Side-chain replacements in a nanobody against a Pandoraea DUF1488 protein

The target was a DUF1488 domain-containing protein from Pandoraea: MQIEFPDHRPVFNYEDLTIEFAVVVNGRPIDCAVSAEALEDHFGAHSARADDLLHAFEHGRTDIEALTKQYLSMGLSGPVLLRSGHFRWVREAKRQEARR

The starting binder was a nanobody (VHH) of 122 residues: EVQLVESGGGLVQAGGSLRLFCAASGFTFSNYYMAWLRQAPGKRREWVAMILIRGRTYYADSVKDRFTISRDNAKNTVSLQMNSLKPEDTAIYFCAARRETPRGTGLKDRHWGQGTQVTVSS

The predicted pose of the binder on its target:
Amino acid sequence: MQIEFPDHRPVFNYEDLTIEFAVVVNGRPIDCAVSAEALEDHFGAHSARADDLLHAFEHGRTDIEALTKQYLSMGLSGPVLLRSGHFRWVREAKRQEARR
Amino acid sequence: EVQLVESGGGLVQAGGSLRLFCAASGFTFSNYYMAWLRQAPGKRREWVAMILIRGRTYYADSVKDRFTISRDNAKNTVSLQMNSLKPEDTAIYFCAARRETPRGTGLKDRHWGQGTQVTVSS
């Protein structure tokens, strides 16, 4: 499975309170977004305002993409909305694997 | 069939209050985030309040401390208490639901109501 993250600007979704970002899986683009609460809980967003969420996303972009890659590598497909619990779950699974 | 039906809209004077209700049917309500959005004339539809499955809430800055979102999972309803209304709150208000999934595959599973008009006169 090839997962790539084009260097495109993230986009705030005013309807969903999410930051949308580019991801390509096996040469095909998929819709990917991260929620406001995930950005607050894990990436330092100061509020759910668009500029705070976009700033938090850019600050944490490498980590967000790495966790997204791990999440997608677990066999999920299609459009993805990443929430705070998904980041915690992926980090916990990674810790369990590291203890082996 | 999934349905979201808004009610409680109307005409109110500035400084007044309204309570919107959204009745949901045709899905497992407790598995869904609920939100209120609004669309004012000439503007894009934007979120104003959101309540997560476990009760955490979010408010747009323009409505914070004036609006309160709540949900009743036993009655399959979400409500929006709107206090200290201003003319700029005039809009069509939409109820929305989005399914939570453990694996993050819920981006497409979103439902909308038809909207209810709120008009705030000065």
């Amino acid at each position: 499975m090839q997962i790539e993250f084009p260097d495109h600007r993230p986009v705030f979704n005013y309807e969903d309170l999410t930051i949308e970002f580019a991801v390509v899986v096996n040469g095909r683009p998929i819709d990917c977004a991260v929620s406001a609460e995930a950005l607050e809980d894990h990436f330092g967003a100061h509020s759910a305002r668009a500029d705070d969420l976009l700033h938090a996303f850019e600050h944490g972009r490498t980590d967000i993409e790495a966790l997204t890659k791990q999440y997608l590598s677990m066999g999920l497909s299609g459009p993805v909305l990443l929430r705070s619990g998904h980041f915690r779950w992926v980090r916990e699974a990674k810790r369990q694997e590291a203890r082996r | 069939e999934v349905q979201l039906v808004e009610s409680g809209g109307g005409l109110v004077q500035a400084g007044g209050s309204l309570r919107l209700f959204c009745a949901a049917s045709g899905f497992t309500f407790s598995n869904y985030y609920m939100a209120w959005l609004r669309q004012a004339p000439g503007k894009r539809r934007e979120w104003v309040a959101m309540i997560l499955i476990r009760g955490r809430t979010y408010y747009a800055d323009s409505v914070k401390d004036r609006f309160t979102i709540s949900r009743d999972n036993a009655k399959n309803t979400v409500s929006l208490q709107m206090n200290s209304l201003k003319p700029e709150d005039t809009a069509i208000y939409f109820c929305a639901a989005r399914r939570e999934t453990p694996r993050g595959t819920g981006l497409k599973d979103r439902h909308w109501g038809q909207g209810t008009q709120v008009t705030v006169s000065s």

All structures and binding effects described here were computed, and none was measured. Residues are numbered sequentially along each chain, not by an antibody scheme.

Much of the site was acidic. The nanobody's framework lay against a target loop carrying Y14 and E15, while its CDR2 met the helical target residues E37, E40 and D41. CDR3 reached from target D16 and D31 across to L76, P79, L81, R83 and H86, and CDR1 also touched target R83. Each round applied one or more replacements to the best design so far, called the incumbent, and was judged against it.

Round 1, E100->D + R103->V, left predicted binding about the same. Binder E100 had rested against target R83, which the shorter aspartate hardly reached. Valine at 103 kept the arginine's contact with target L76, added Y71 and H86, and made a backbone hydrogen bond to H86. A loss may have offset a gain, but the replacements were not tested separately. The starting design remained the incumbent.

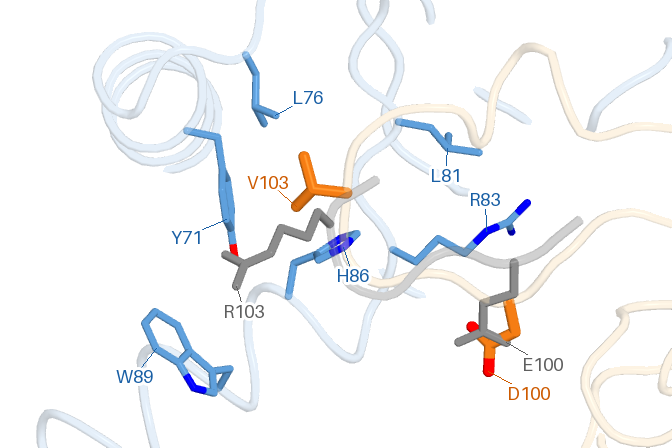
R103->V + E100->D near target Y71, L76, R83 and H86, with old side chains in gray, new ones in orange and target residues in blue. Dashes in these pictures mark polar contacts in a single prediction; only those that persist from model to model count as bonds in the text.

In round 2, L52->F weakened the modelled interaction and was dropped. This CDR2 leucine had lain against target E37. The phenylalanine variant could not be placed reliably, so there were no new contacts to compare. The ring may have been too bulky for the space beside the helix.

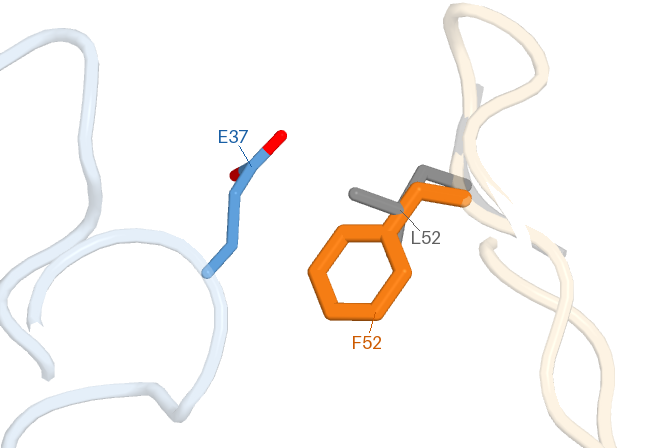
Binder L52->F beside target E37.

Round 3 made R103->F, and the variant was predicted to bind more tightly. This CDR3 position traded the arginine's contact with target L76 for one with M74, and further along the loop binder K108 gained packing and a salt bridge with target D31. A hydrophobic side chain plausibly suited the leucine and methionine there better than a charged one, though the new salt bridge may also have contributed. The F103 design became the incumbent.

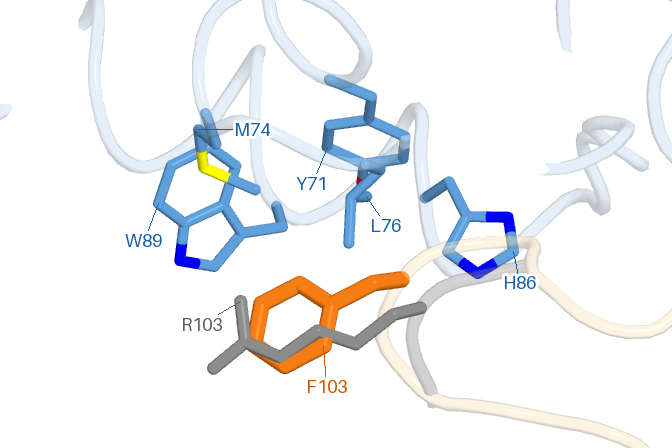
Binder R103->F among target Y71, M74, L76, H86 and W89.

Y58->K, in round 4, was computed to be strongly unfavorable and was discarded. The CDR2 tyrosine had fitted against target L17, E37, E40 and A48 while hydrogen bonding to E40. With lysine, no dependable pose emerged. A positive charge might seem a natural match for an acidic helix, but it apparently could not stand in for a broad ring with a polar tip.

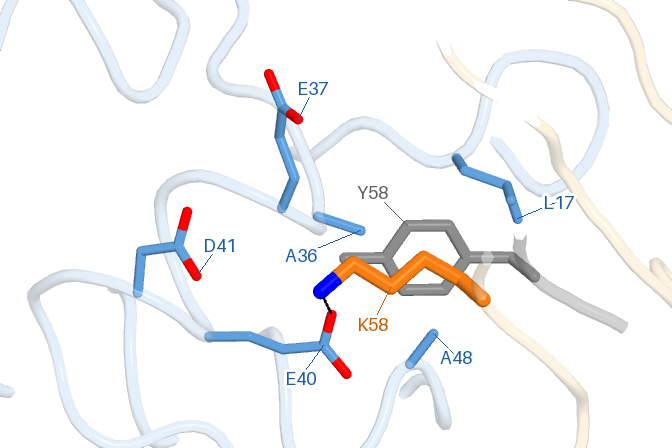
Binder Y58->K with target L17, E37, E40, D41 and A48.

Round 5 combined Y58->H + G104->S, and the modelled interaction became much weaker. Histidine kept the hydrogen bond to target E40 and the packing with L17 and E37, but no longer packed against E40 or A48. In CDR3, G104 had formed a backbone-to-backbone hydrogen bond with target L81, whereas serine lacked that bond and only grazed P79. Binder L107 also lost contact with target C32, A33 and V80. Either replacement could have caused the decline, and neither was kept.

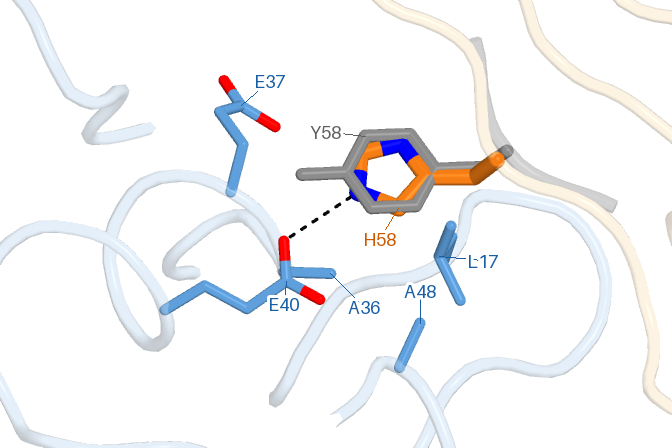
Binder Y58->H with target L17, A36, E37, E40 and A48.

With F103->A in round 6, the nanobody was predicted to bind more weakly. Alanine gave up the contact with target M74 and only brushed Y71, L76 and H86. Binder K108 lost its packing and salt bridge with target D31, and binder L107 lost target A33. A methyl group was probably too small to seat this part of the loop, and F103 stayed.

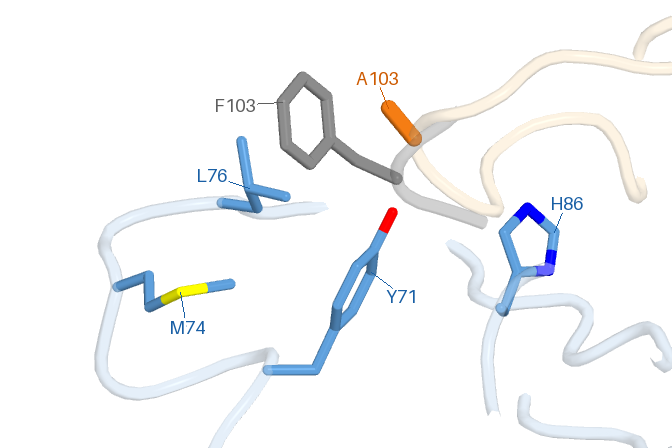
Binder F103->A near target Y71, M74, L76 and H86.

Round 7 tested P102->L, which was computed to be unfavorable. Leucine preserved the backbone hydrogen bond to target H86 and even added packing there. However, binder G104 lost its backbone bond to target L81, and binder K108 no longer packed against target D31. Proline restricts the backbone, and its influence on the shape of CDR3 may have been worth more than the added contact. The incumbent kept P102.

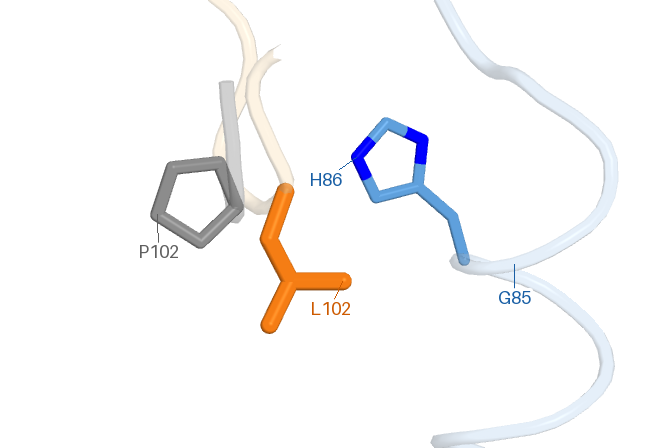
Binder P102->L beside target G85 and H86.

In round 8, L52->N made the modelled interaction far weaker and was rejected. Leucine's contact with target E37 gave way to a complex too uncertain to interpret. Asparagine is close to leucine in size but polar. Taken with the phenylalanine result, this suggested that the position needed both nonpolar character and a leucine-like shape.

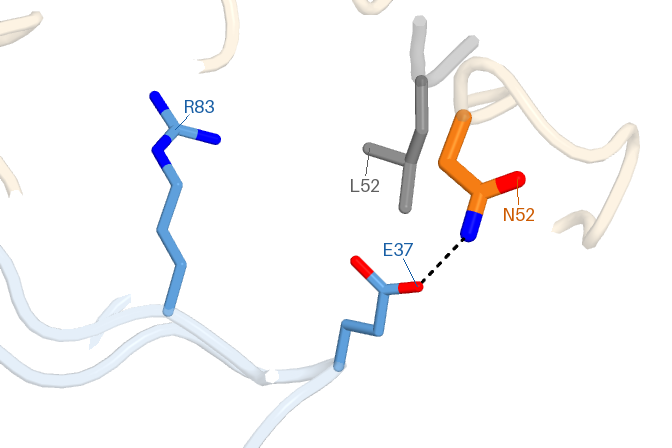
Binder L52->N with target E37 and R83.

The round 9 variant, R98->D, was predicted to bind more weakly. This CDR3 arginine had formed a salt bridge with target D16, while aspartate made only a glancing contact with target R83. Binder R110 also lost its salt bridges to target E15 and D16, and binder Y33 its hydrogen bond to target R83. Reversing a charge beside the acidic loop likely disturbed the surrounding polar network. R98 was retained.

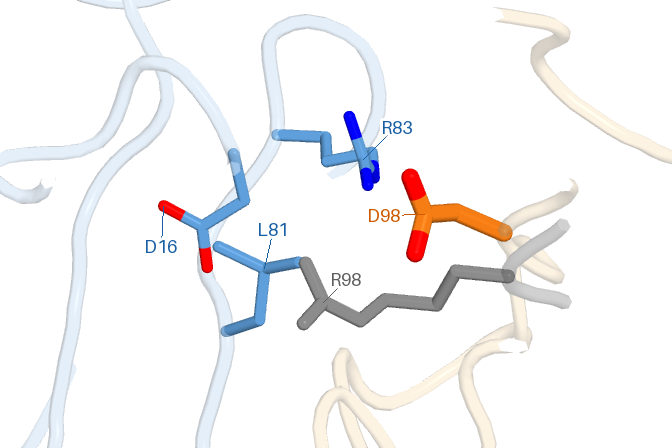
Binder R98->D near target D16, L81 and R83.

Round 10 paired E100->R + K108->E and was computed to be highly unfavorable. In the incumbent, E100 lay against target R83, and K108 touched target P79 and formed a salt bridge with D31. The variant had no trustworthy pose. Each reversal would have put like charges together in the old arrangement, so repulsion was a reasonable explanation, but their separate shares were unknown. Neither was carried forward.

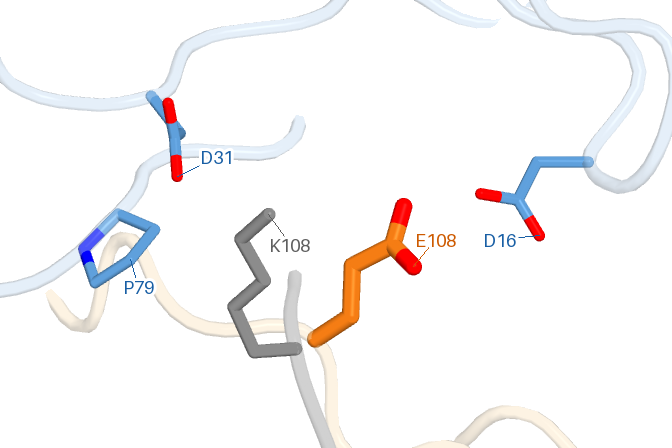
Binder K108->E near target D16, D31 and P79, with the variant laid onto the earlier design's pose.

Round 11 introduced G104->P, and the modelled interaction got stronger. Proline retained glycine's backbone-to-backbone hydrogen bond with target L81 and added packing against Y71, L76, V80, L82 and H86, although binder L107 lost contact with target C32. The ring seemed to fill a largely hydrophobic hollow that glycine had left empty, and it may also have stiffened the loop. P104 joined F103 in the new incumbent.

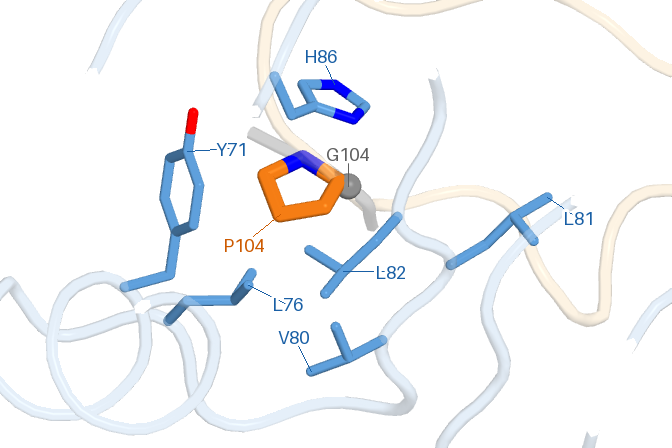
Binder G104->P among target Y71, L76, V80, L81, L82 and H86.

F103->L, in round 12, was computed to be favorable. With proline next door, the phenylalanine had come to rest on target Y71. Leucine held that contact and added a backbone hydrogen bond to target R83. Binder T101 also gained hydrogen bonds to target R83, and binder R45 gained packing with target E15. The smaller hydrophobic side chain perhaps let the loop settle more comfortably while still reaching the surface. L103 was carried forward.

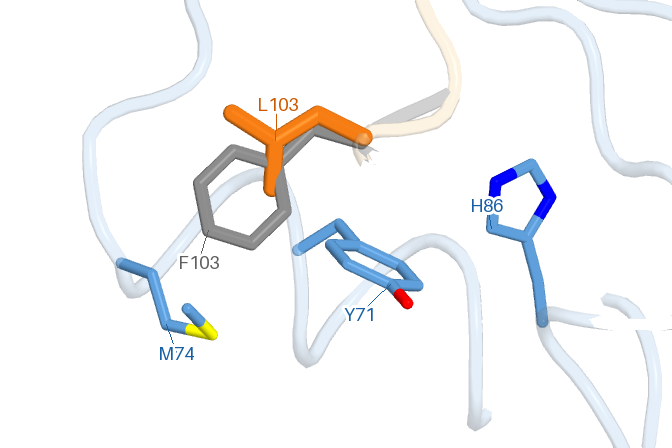
Binder F103->L near target Y71, M74 and H86.

Round 13 made Y33->E + T101->S, giving a design predicted to bind more tightly. In CDR1, tyrosine's packing against target R83 became a glutamate salt bridge. In CDR3, serine gave up threonine's hydrogen bonds to target R83 and scarcely touched H86, while binder L103 and T105 lost their backbone bonds to that same arginine. Binder M50 and R98 gained packing with target D16, binder R110 lost its salt bridge there, and binder R98 came close to the like charge of target R83. The new charge pair at E33 was a plausible source of the gain, but no variant isolated it. Both replacements entered the incumbent.

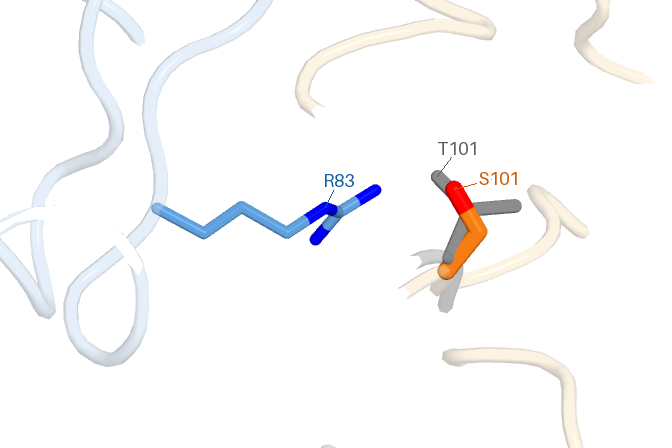
Binder T101->S with target R83.

In round 14, P104->V left the modelled interaction much weaker. Valine still touched target Y71, V80, L82 and H86, but lost L76 and the backbone hydrogen bond with L81. Binder M50 and R98 lost their packing with target D16, although binder R110 regained its salt bridge to it. Glycine and proline had both supported the bond to target L81, whereas serine and valine had not, suggesting that backbone geometry mattered here as well as hydrophobic bulk. P104 stayed.

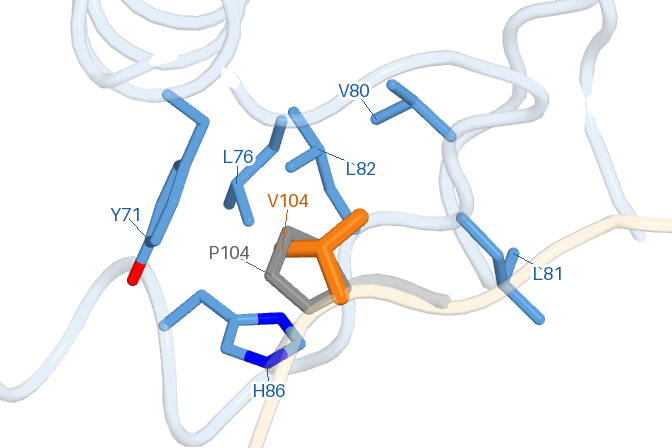
Binder P104->V among target Y71, L76, V80, L81, L82 and H86.

S101->A, in round 15, was computed to be roughly neutral. Serine had only skimmed target H86, and alanine was similarly marginal beside R83 and H86. Binder T105 recovered a backbone hydrogen bond to target R83 without evident benefit. The serine hydroxyl seemed to contribute little, and the incumbent was unchanged.

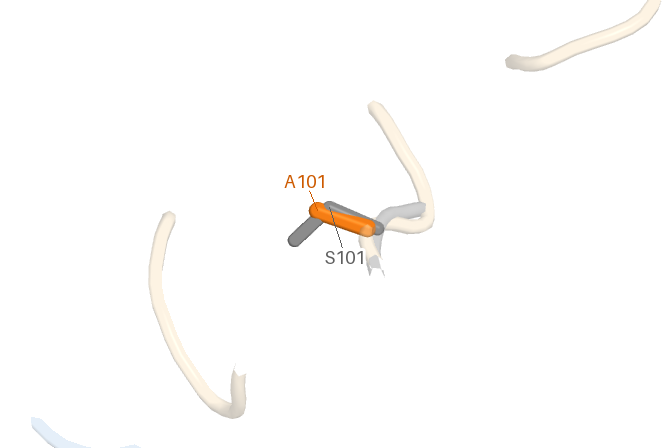
Binder S101->A, with no target residue close enough to be drawn.

Round 16 tried L107->F, with no appreciable change in predicted binding. Phenylalanine kept the leucine's contacts with target D31, C32, A33, P79, V80 and L81 and also reached E20, but binder K108 lost its salt bridge to target D31. This CDR3 position apparently had room for a ring, with the added packing perhaps cancelled by the lost charge pair. L107 remained.

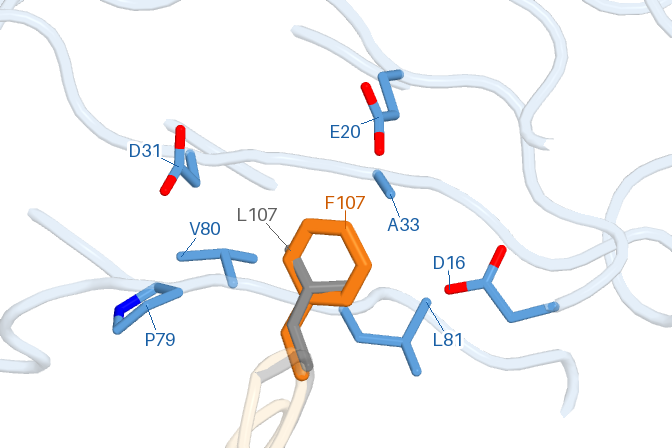
Binder L107->F with target E20, D31, A33, P79, V80 and L81.

After R56->K in round 17, the modelled interaction was about as strong as before. The CDR2 arginine had packed against target E37 and formed salt bridges with E37, E40 and D41. Lysine kept only the bridge to E40, while binder Y58 gained a hydrogen bond to the backbone of target E37. A positive charge near the helix may have mattered more than its exact pairings. The incumbent kept R56.

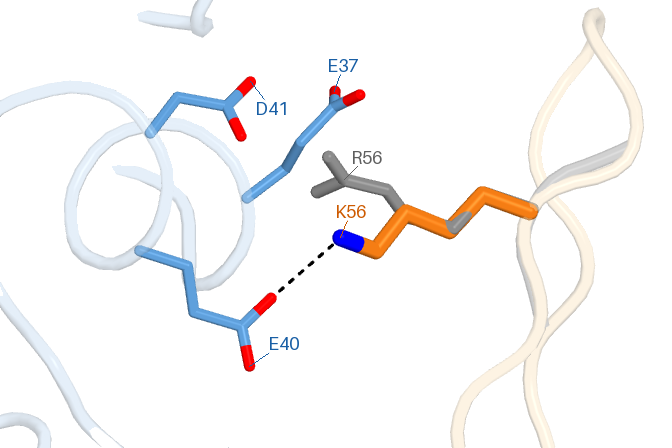
Binder R56->K facing target E37, E40 and D41.

The best design overall came from round 13 and carried Y33->E + T101->S + R103->L + G104->P relative to the start. It was predicted to bind far more tightly than the starting design, and its interface was modelled with confidence.

Its sequence was: EVQLVESGGGLVQAGGSLRLFCAASGFTFSNYEMAWLRQAPGKRREWVAMILIRGRTYYADSVKDRFTISRDNAKNTVSLQMNSLKPEDTAIYFCAARRESPLPTGLKDRHWGQGTQVTVSS

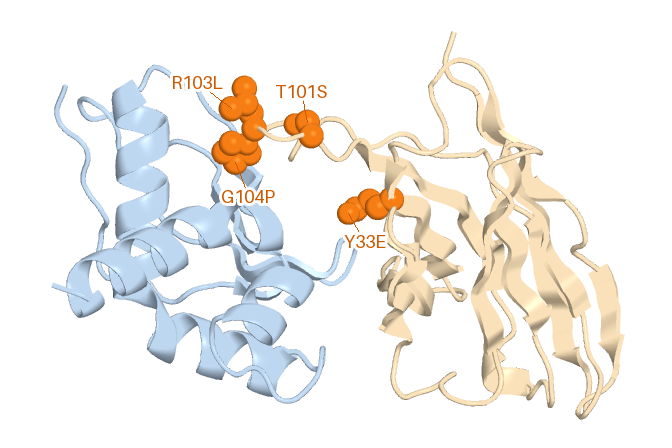
The whole final complex, with the target in pale blue, the binder in pale orange and the side chains that differ from the start as orange spheres.

Taken together, the predictions favored a CDR3 that brought nonpolar side chains and a suitable backbone shape to the target surface around Y71, L76, L81 and H86. Proline did best at binder 104, where it combined packing with the backbone bond to target L81, and proline also outperformed leucine at binder 102. Binder 103 favored a substantial hydrophobic residue, with leucine ahead of phenylalanine once P104 was present. Binder 107 accepted leucine or phenylalanine, and 101 accepted serine or alanine.

Against the acidic helix, the models favored binder L52 and Y58 for packing, with either arginine or lysine at 56. Elsewhere they favored complementary charges: binder R98 with target D16, binder K108 with target D31, and binder E33 with target R83, although the evidence for K108 and E33 came from paired replacements. The framework also contributed contacts, with binder W47 on target Y14 and L17, binder R45 on target E15, and binder D61 on target R49, but these positions were never varied.

The predictions argued against replacing binder Y58 with lysine, putting a ring or a polar amide at 52, trimming 103 to alanine, and reversing charges that already faced an opposite partner. They also disfavored CDR3 replacements that cost the backbone bond to target L81, even when the new side chain packed well.